# Tuning a helical minibinder against a phage tail protein

The starting design is a 64-residue, three-helix minibinder that lays its first helix across a phage tail protein from Rodentibacter ratti. All structures here are computed models, and all binding outcomes are predictions rather than measurements.

Target sequence: MFYINLLDKKGNFELIDSELLFLYPNLDADTLIELTDEQYQTFCAKNNGNTKFINGEFVFEEITVDLTALFTQRKTALLQRIADKTDQFKAQYLQGYSQAEIDSFYRQEREARNELPEMILTEIFEGRDDLKSIEELKKKVIEKADLFAIIMGKLFAIKQNFETHIEQAKTLEDLDKIEQEIEQWQKL

Starting binder: SSPEDEEILERFKRIYERLIEKFGMSREEALESMRSIIMQTKNPELYELQERLLKEFEERLARQ

Along helix 1, the binder's R11 and R14 form salt bridges with target E19, R18 with target D17, and K22 with target D37. Between them, binder I8, F12, I15, L19 and F23 cover a surface that includes the target's F2, L20, L23 and Y40. Helix 2 and the following loop reach the target strand around F13 to L15, while helix 3 rests against target L23 and Y24.

Every change is made on the binder, starting from the best design so far, the incumbent.

## E7V and I15H

The bottom line on E7V with I15H is far poorer predicted binding. Binder E7 only grazes target F22, whereas I15 nestles against target D17, E19 and L20. The variant has no reliable placement. A polar ring replacing that well-seated isoleucine is the likelier culprit, but the changes are not separated.

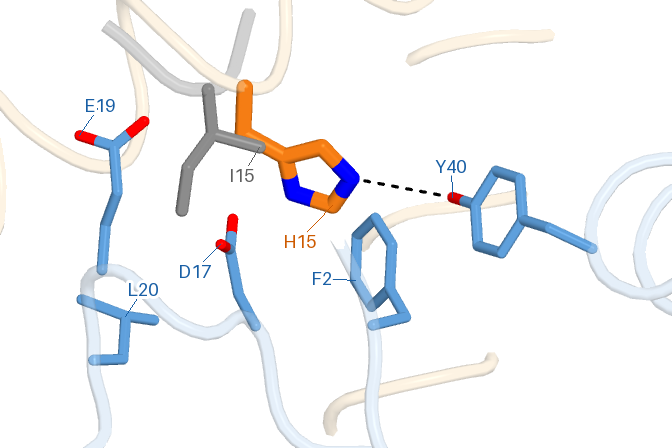
I15H near target D17, E19 and L20, with the old side chain gray, the new one orange and target residues blue. Here and below, any dashes link polar atoms that lie close in one sampled model; the text counts only contacts that most of the models share.

## R11W and F23H

With R11W and F23H in place, binding is predicted to be far weaker than for the incumbent. Binder R11 pairs with target E19, hydrogen-bonds to its backbone and leans on target F22. Binder F23 lies against target F2, D37, Y40 and Q41. Tryptophan cannot form the salt bridge and histidine is less hydrophobic than phenylalanine, but with no dependable complex, blame is hard to divide.

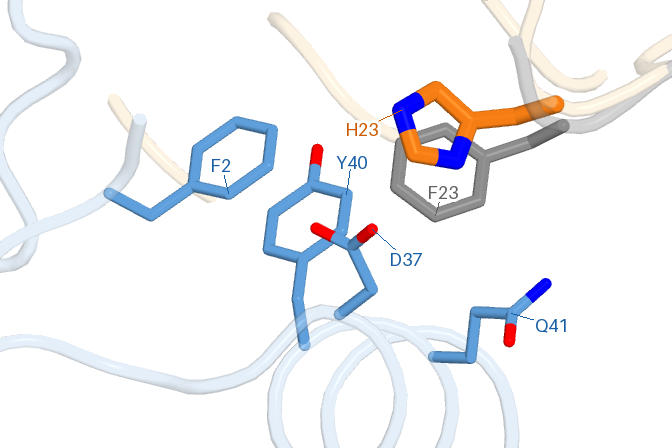
F23H near target F2, D37, Y40 and Q41, with the variant laid onto the earlier design's pose.

## R11Y and K42I

For R11Y with K42I, the computed call is strongly unfavorable. Binder R11 again gives up its charge, and K42, which touches target L7 and E14 and bonds to E14 through its own backbone, becomes a branched hydrophobe. The binding arrangement is again uncertain. Two setbacks involving R11 cast suspicion on its replacement without isolating it.

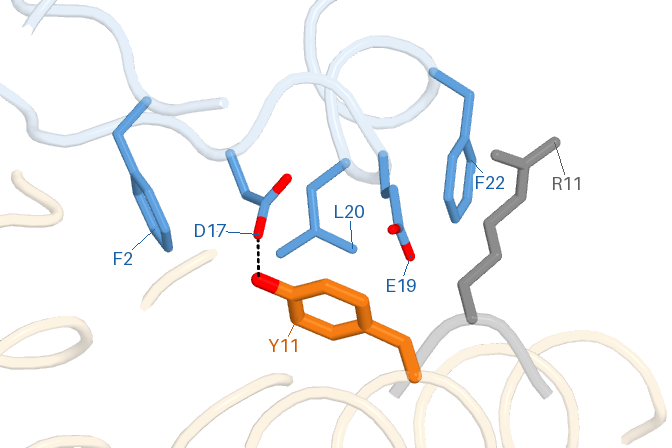
R11Y near target D17, E19, L20 and F22.

## I37M

What is modeled here is I37M, and it appears to enhance binding. In helix 2, the isoleucine contacts target F2, L15 and Y40; methionine keeps L15 and reaches D17 instead of the aromatics. A longer, unbranched side chain may settle more comfortably along this strand, although the contacts alone do not explain the gain. This design becomes the incumbent.

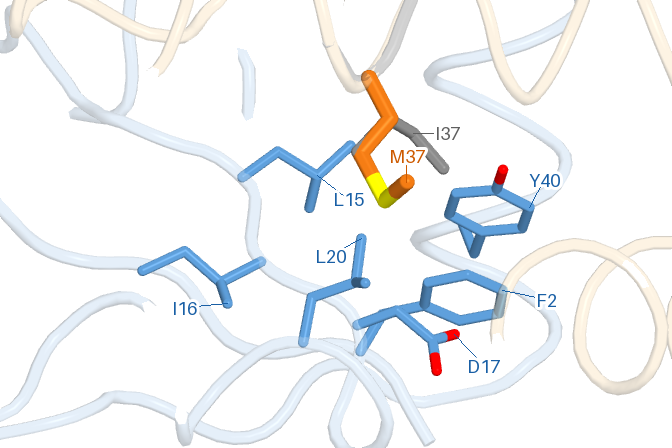
I37M among target F2, L15, D17, L20 and Y40.

## Q50L

Q50L comes down to essentially unchanged predicted binding. The helix 3 glutamine rests against target L23, which the leucine only brushes. Added hydrophobicity probably buys little when so little of it meets the target, and Q50 stays.

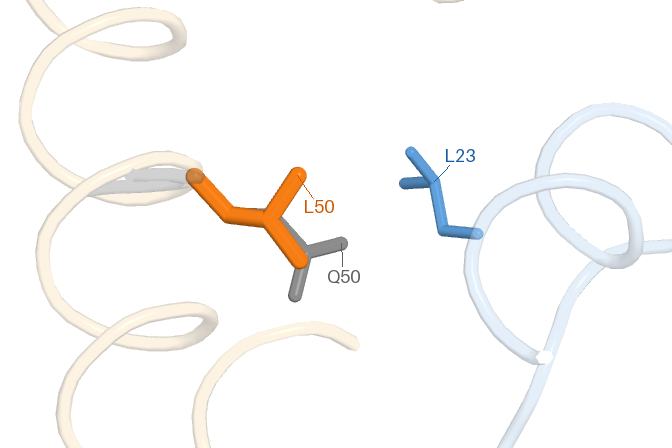
Q50L beside target L23, with the old binder laid onto the new pose.

## F12I and S33R

With F12I and S33R in place, predicted binding about matches the incumbent's. Binder position 12 loses its hold on target L20. In helix 2, arginine trades the serine's hydrogen bond to target Y40 for contact with target C44, including a bond to its backbone. Elsewhere, binder T41 gains a hydrogen bond to target Y24, while binder Q40 slips off target F13 and L15. Gains and losses may cancel, and neither change is kept.

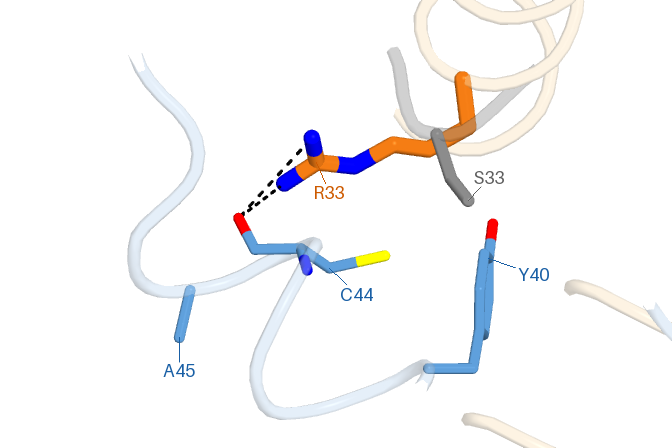
S33R near target Y40, C44 and A45.

## R63A

The modeled verdict on R63A is neutral. Neither side chain engages the target from the end of helix 3, so the change is dropped. Binder M37 picks up target F2 and L20 as binder F23 leaves F2, suggesting that these contacts shift easily between models.

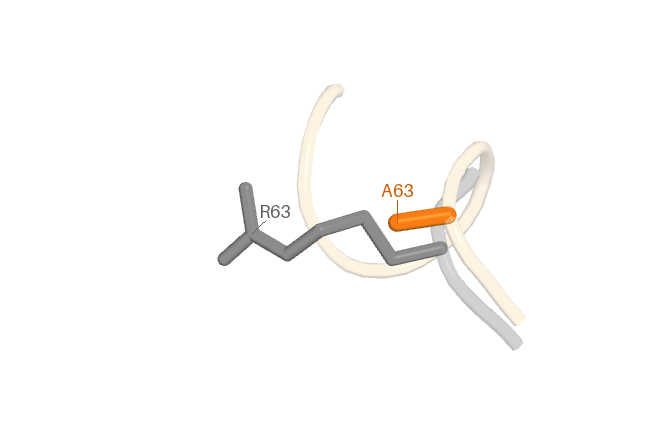
R63A, with no target residue close enough to be drawn.

## F12L

Modeling F12L appears to leave binding unaffected. Leucine meets target L20 just as phenylalanine does, so an aromatic ring seems unnecessary at this helix 1 position. The incumbent keeps F12.

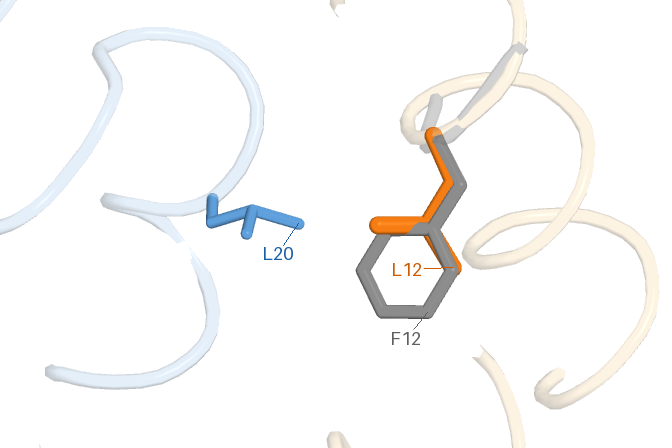
F12L beside target L20.

## I8V

The upshot of I8V is about the same predicted binding. Isoleucine sits against target L23, while the shorter valine only skims target F22 and L23. This end of helix 1 apparently tolerates a looser fit, but I8 remains.

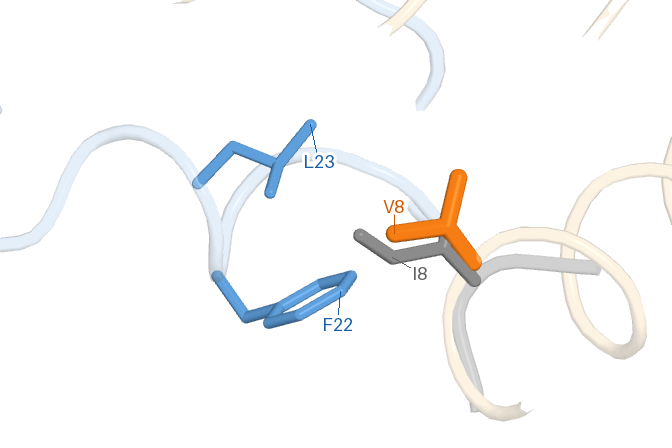
I8V near target F22 and L23.

## R18I

With R18I in place, predicted binding is weaker than for the incumbent. The helix 1 arginine lies against target F2 and forms a salt bridge with target D17. Short and uncharged, isoleucine sustains neither contact, which plausibly accounts for the decline.

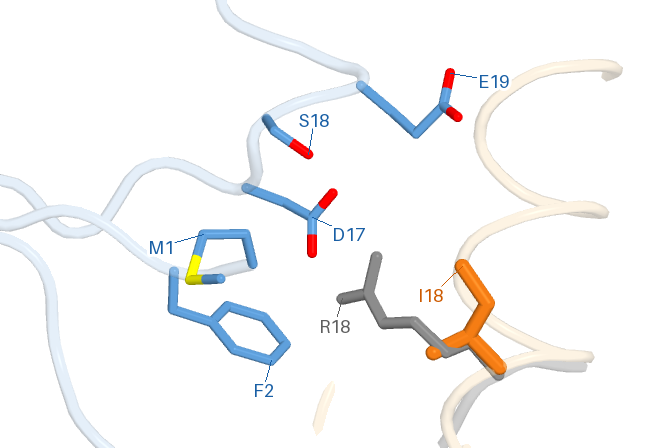
R18I near target F2, D17 and E19.

## K22P and T41H

For K22P with T41H, the predicted effect is strongly unfavorable. Proline removes the lysine's salt bridge to target D37. In the loop after helix 2, histidine turns the threonine's glancing contact with target Y24 into a closer, hydrogen-bonded one. Proline lacks the backbone NH a helix relies on, so distortion of helix 1 is a reasonable suspect, though neither change is tested alone.

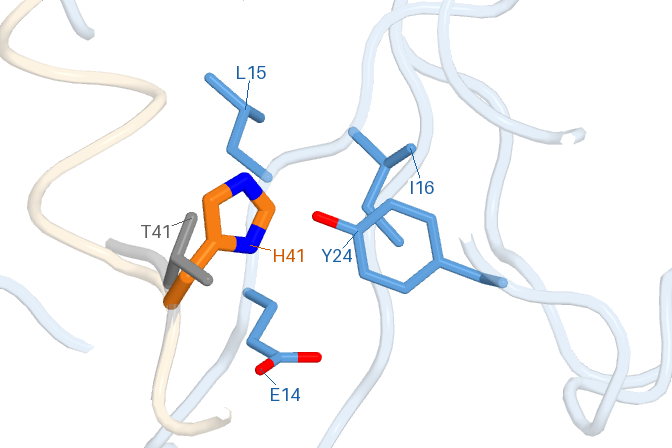
T41H near target E14, L15, I16 and Y24.

## F23N

The model of F23N suggests that binding is largely unaffected. Asparagine gives up the ring's packing against target F2, D37, Y40 and Q41 but hydrogen-bonds to D37, while binder K22 loses its salt bridge to that aspartate. The new bond may compensate, along with added contacts from binder S33 and M37. This position can evidently accept a polar group, but the change is not kept.

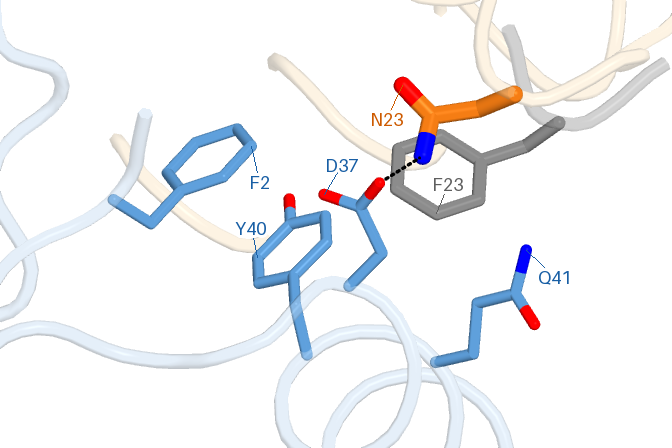
F23N near target F2, D37, Y40 and Q41.

## R11Q

The bottom line on R11Q is much poorer predicted binding. Glutamine still touches target E19 and F22, but both the salt bridge and the hydrogen bond to E19's backbone disappear, and binder R14 sits less closely against E19. This single change points to arginine's charged, hydrogen-bonding tip as the important feature. Its loss could also explain the R11W and R11Y designs.

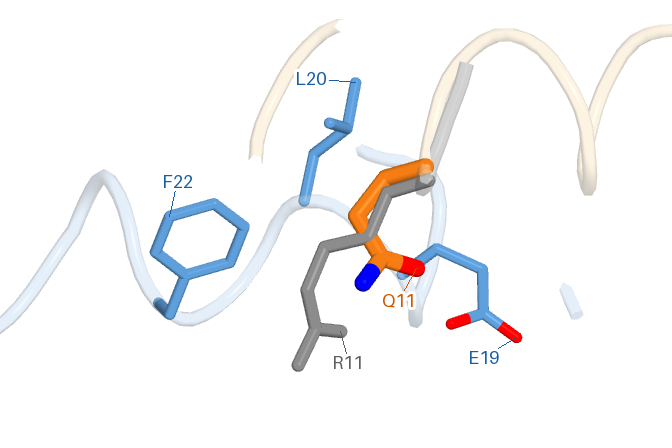
R11Q near target E19, L20 and F22.

## F23Y and Q40Y

With F23Y and Q40Y in place, binding is predicted to be far stronger than for the incumbent. Binder Y23 keeps the ring against target D37, Y40 and Q41, leaves F2, and adds a hydrogen bond to D37.

In helix 2, binder Q40 touches target F13, L15 and F43. Its tyrosine replacement retains F13 and F43 and extends to target N47, G49 and T51, hydrogen-bonding to N47, T51 and the backbone of G49 and T51. Binder S36 also gains a bond to target N47, while binder S33 loses its bond to target Y40.

Tyrosine seems to suit both sites because each offers a surface for the ring and polar partners for the hydroxyl. Their separate contributions are unknown, and both carry forward in the new incumbent.

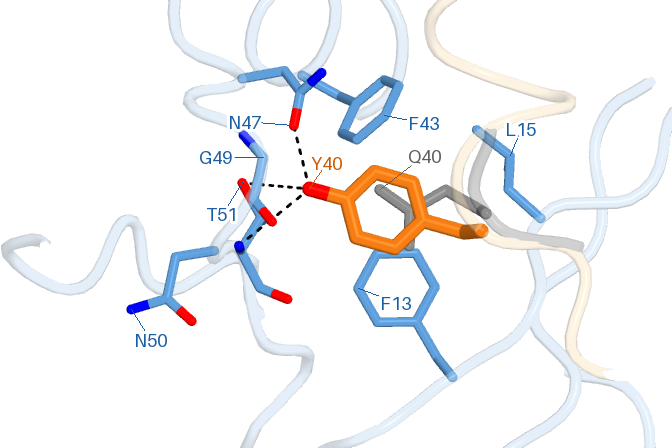
Q40Y among target F13, F43, N47, G49 and T51.

## E4L

The computed call on E4L is neutral. Near the start of helix 1, glutamate makes no lasting contact, while leucine reaches target F22. A backbone hydrogen bond also appears between binder Y40 and target L15. Why these additions bring no clear benefit is not apparent, and E4 stays.

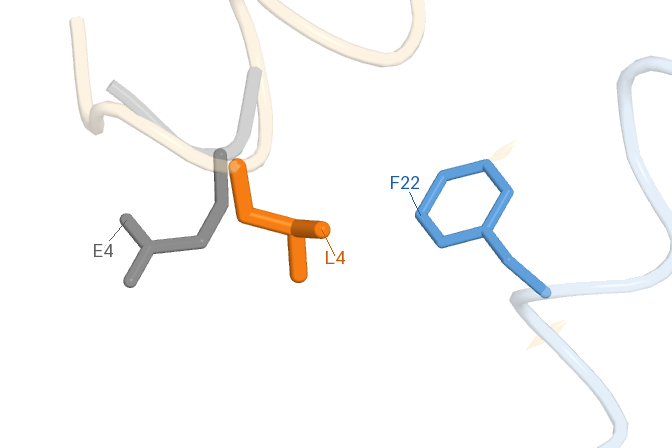
E4L beside target F22.

## The resulting design

The best design carries F23Y, I37M and Q40Y. It is predicted to bind far better than the start, with a confidently modeled interface.

Final binder: SSPEDEEILERFKRIYERLIEKYGMSREEALESMRSMIMYTKNPELYELQERLLKEFEERLARQ

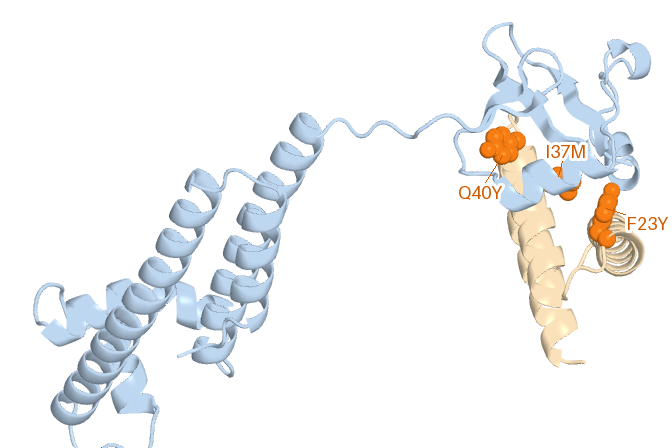
The whole final complex, with the target pale blue, the binder pale orange and the side chains that differ from the start as orange spheres.

## What this target wants

The predictions favor arginines at binder positions 11 and 18, facing target E19 and D17. In helix 2, they favor a flexible methionine at 37, over target F2, L15, D17 and L20. They also favor tyrosines at 23 and 40, as a pair, with one bonding to target D37 and the other reaching from target F13 and F43 into the N47 to T51 region.

Binder positions 8, 12, 33, 50 and 63 tolerate the replacements tried, and extra hydrophobicity at 4 or 50 brings no predicted gain. The clearest thing to avoid is an uncharged replacement for R11 or R18. On the weaker evidence of paired changes, the predictions also favor keeping isoleucine at 15 and keeping proline out of helix 1 at 22.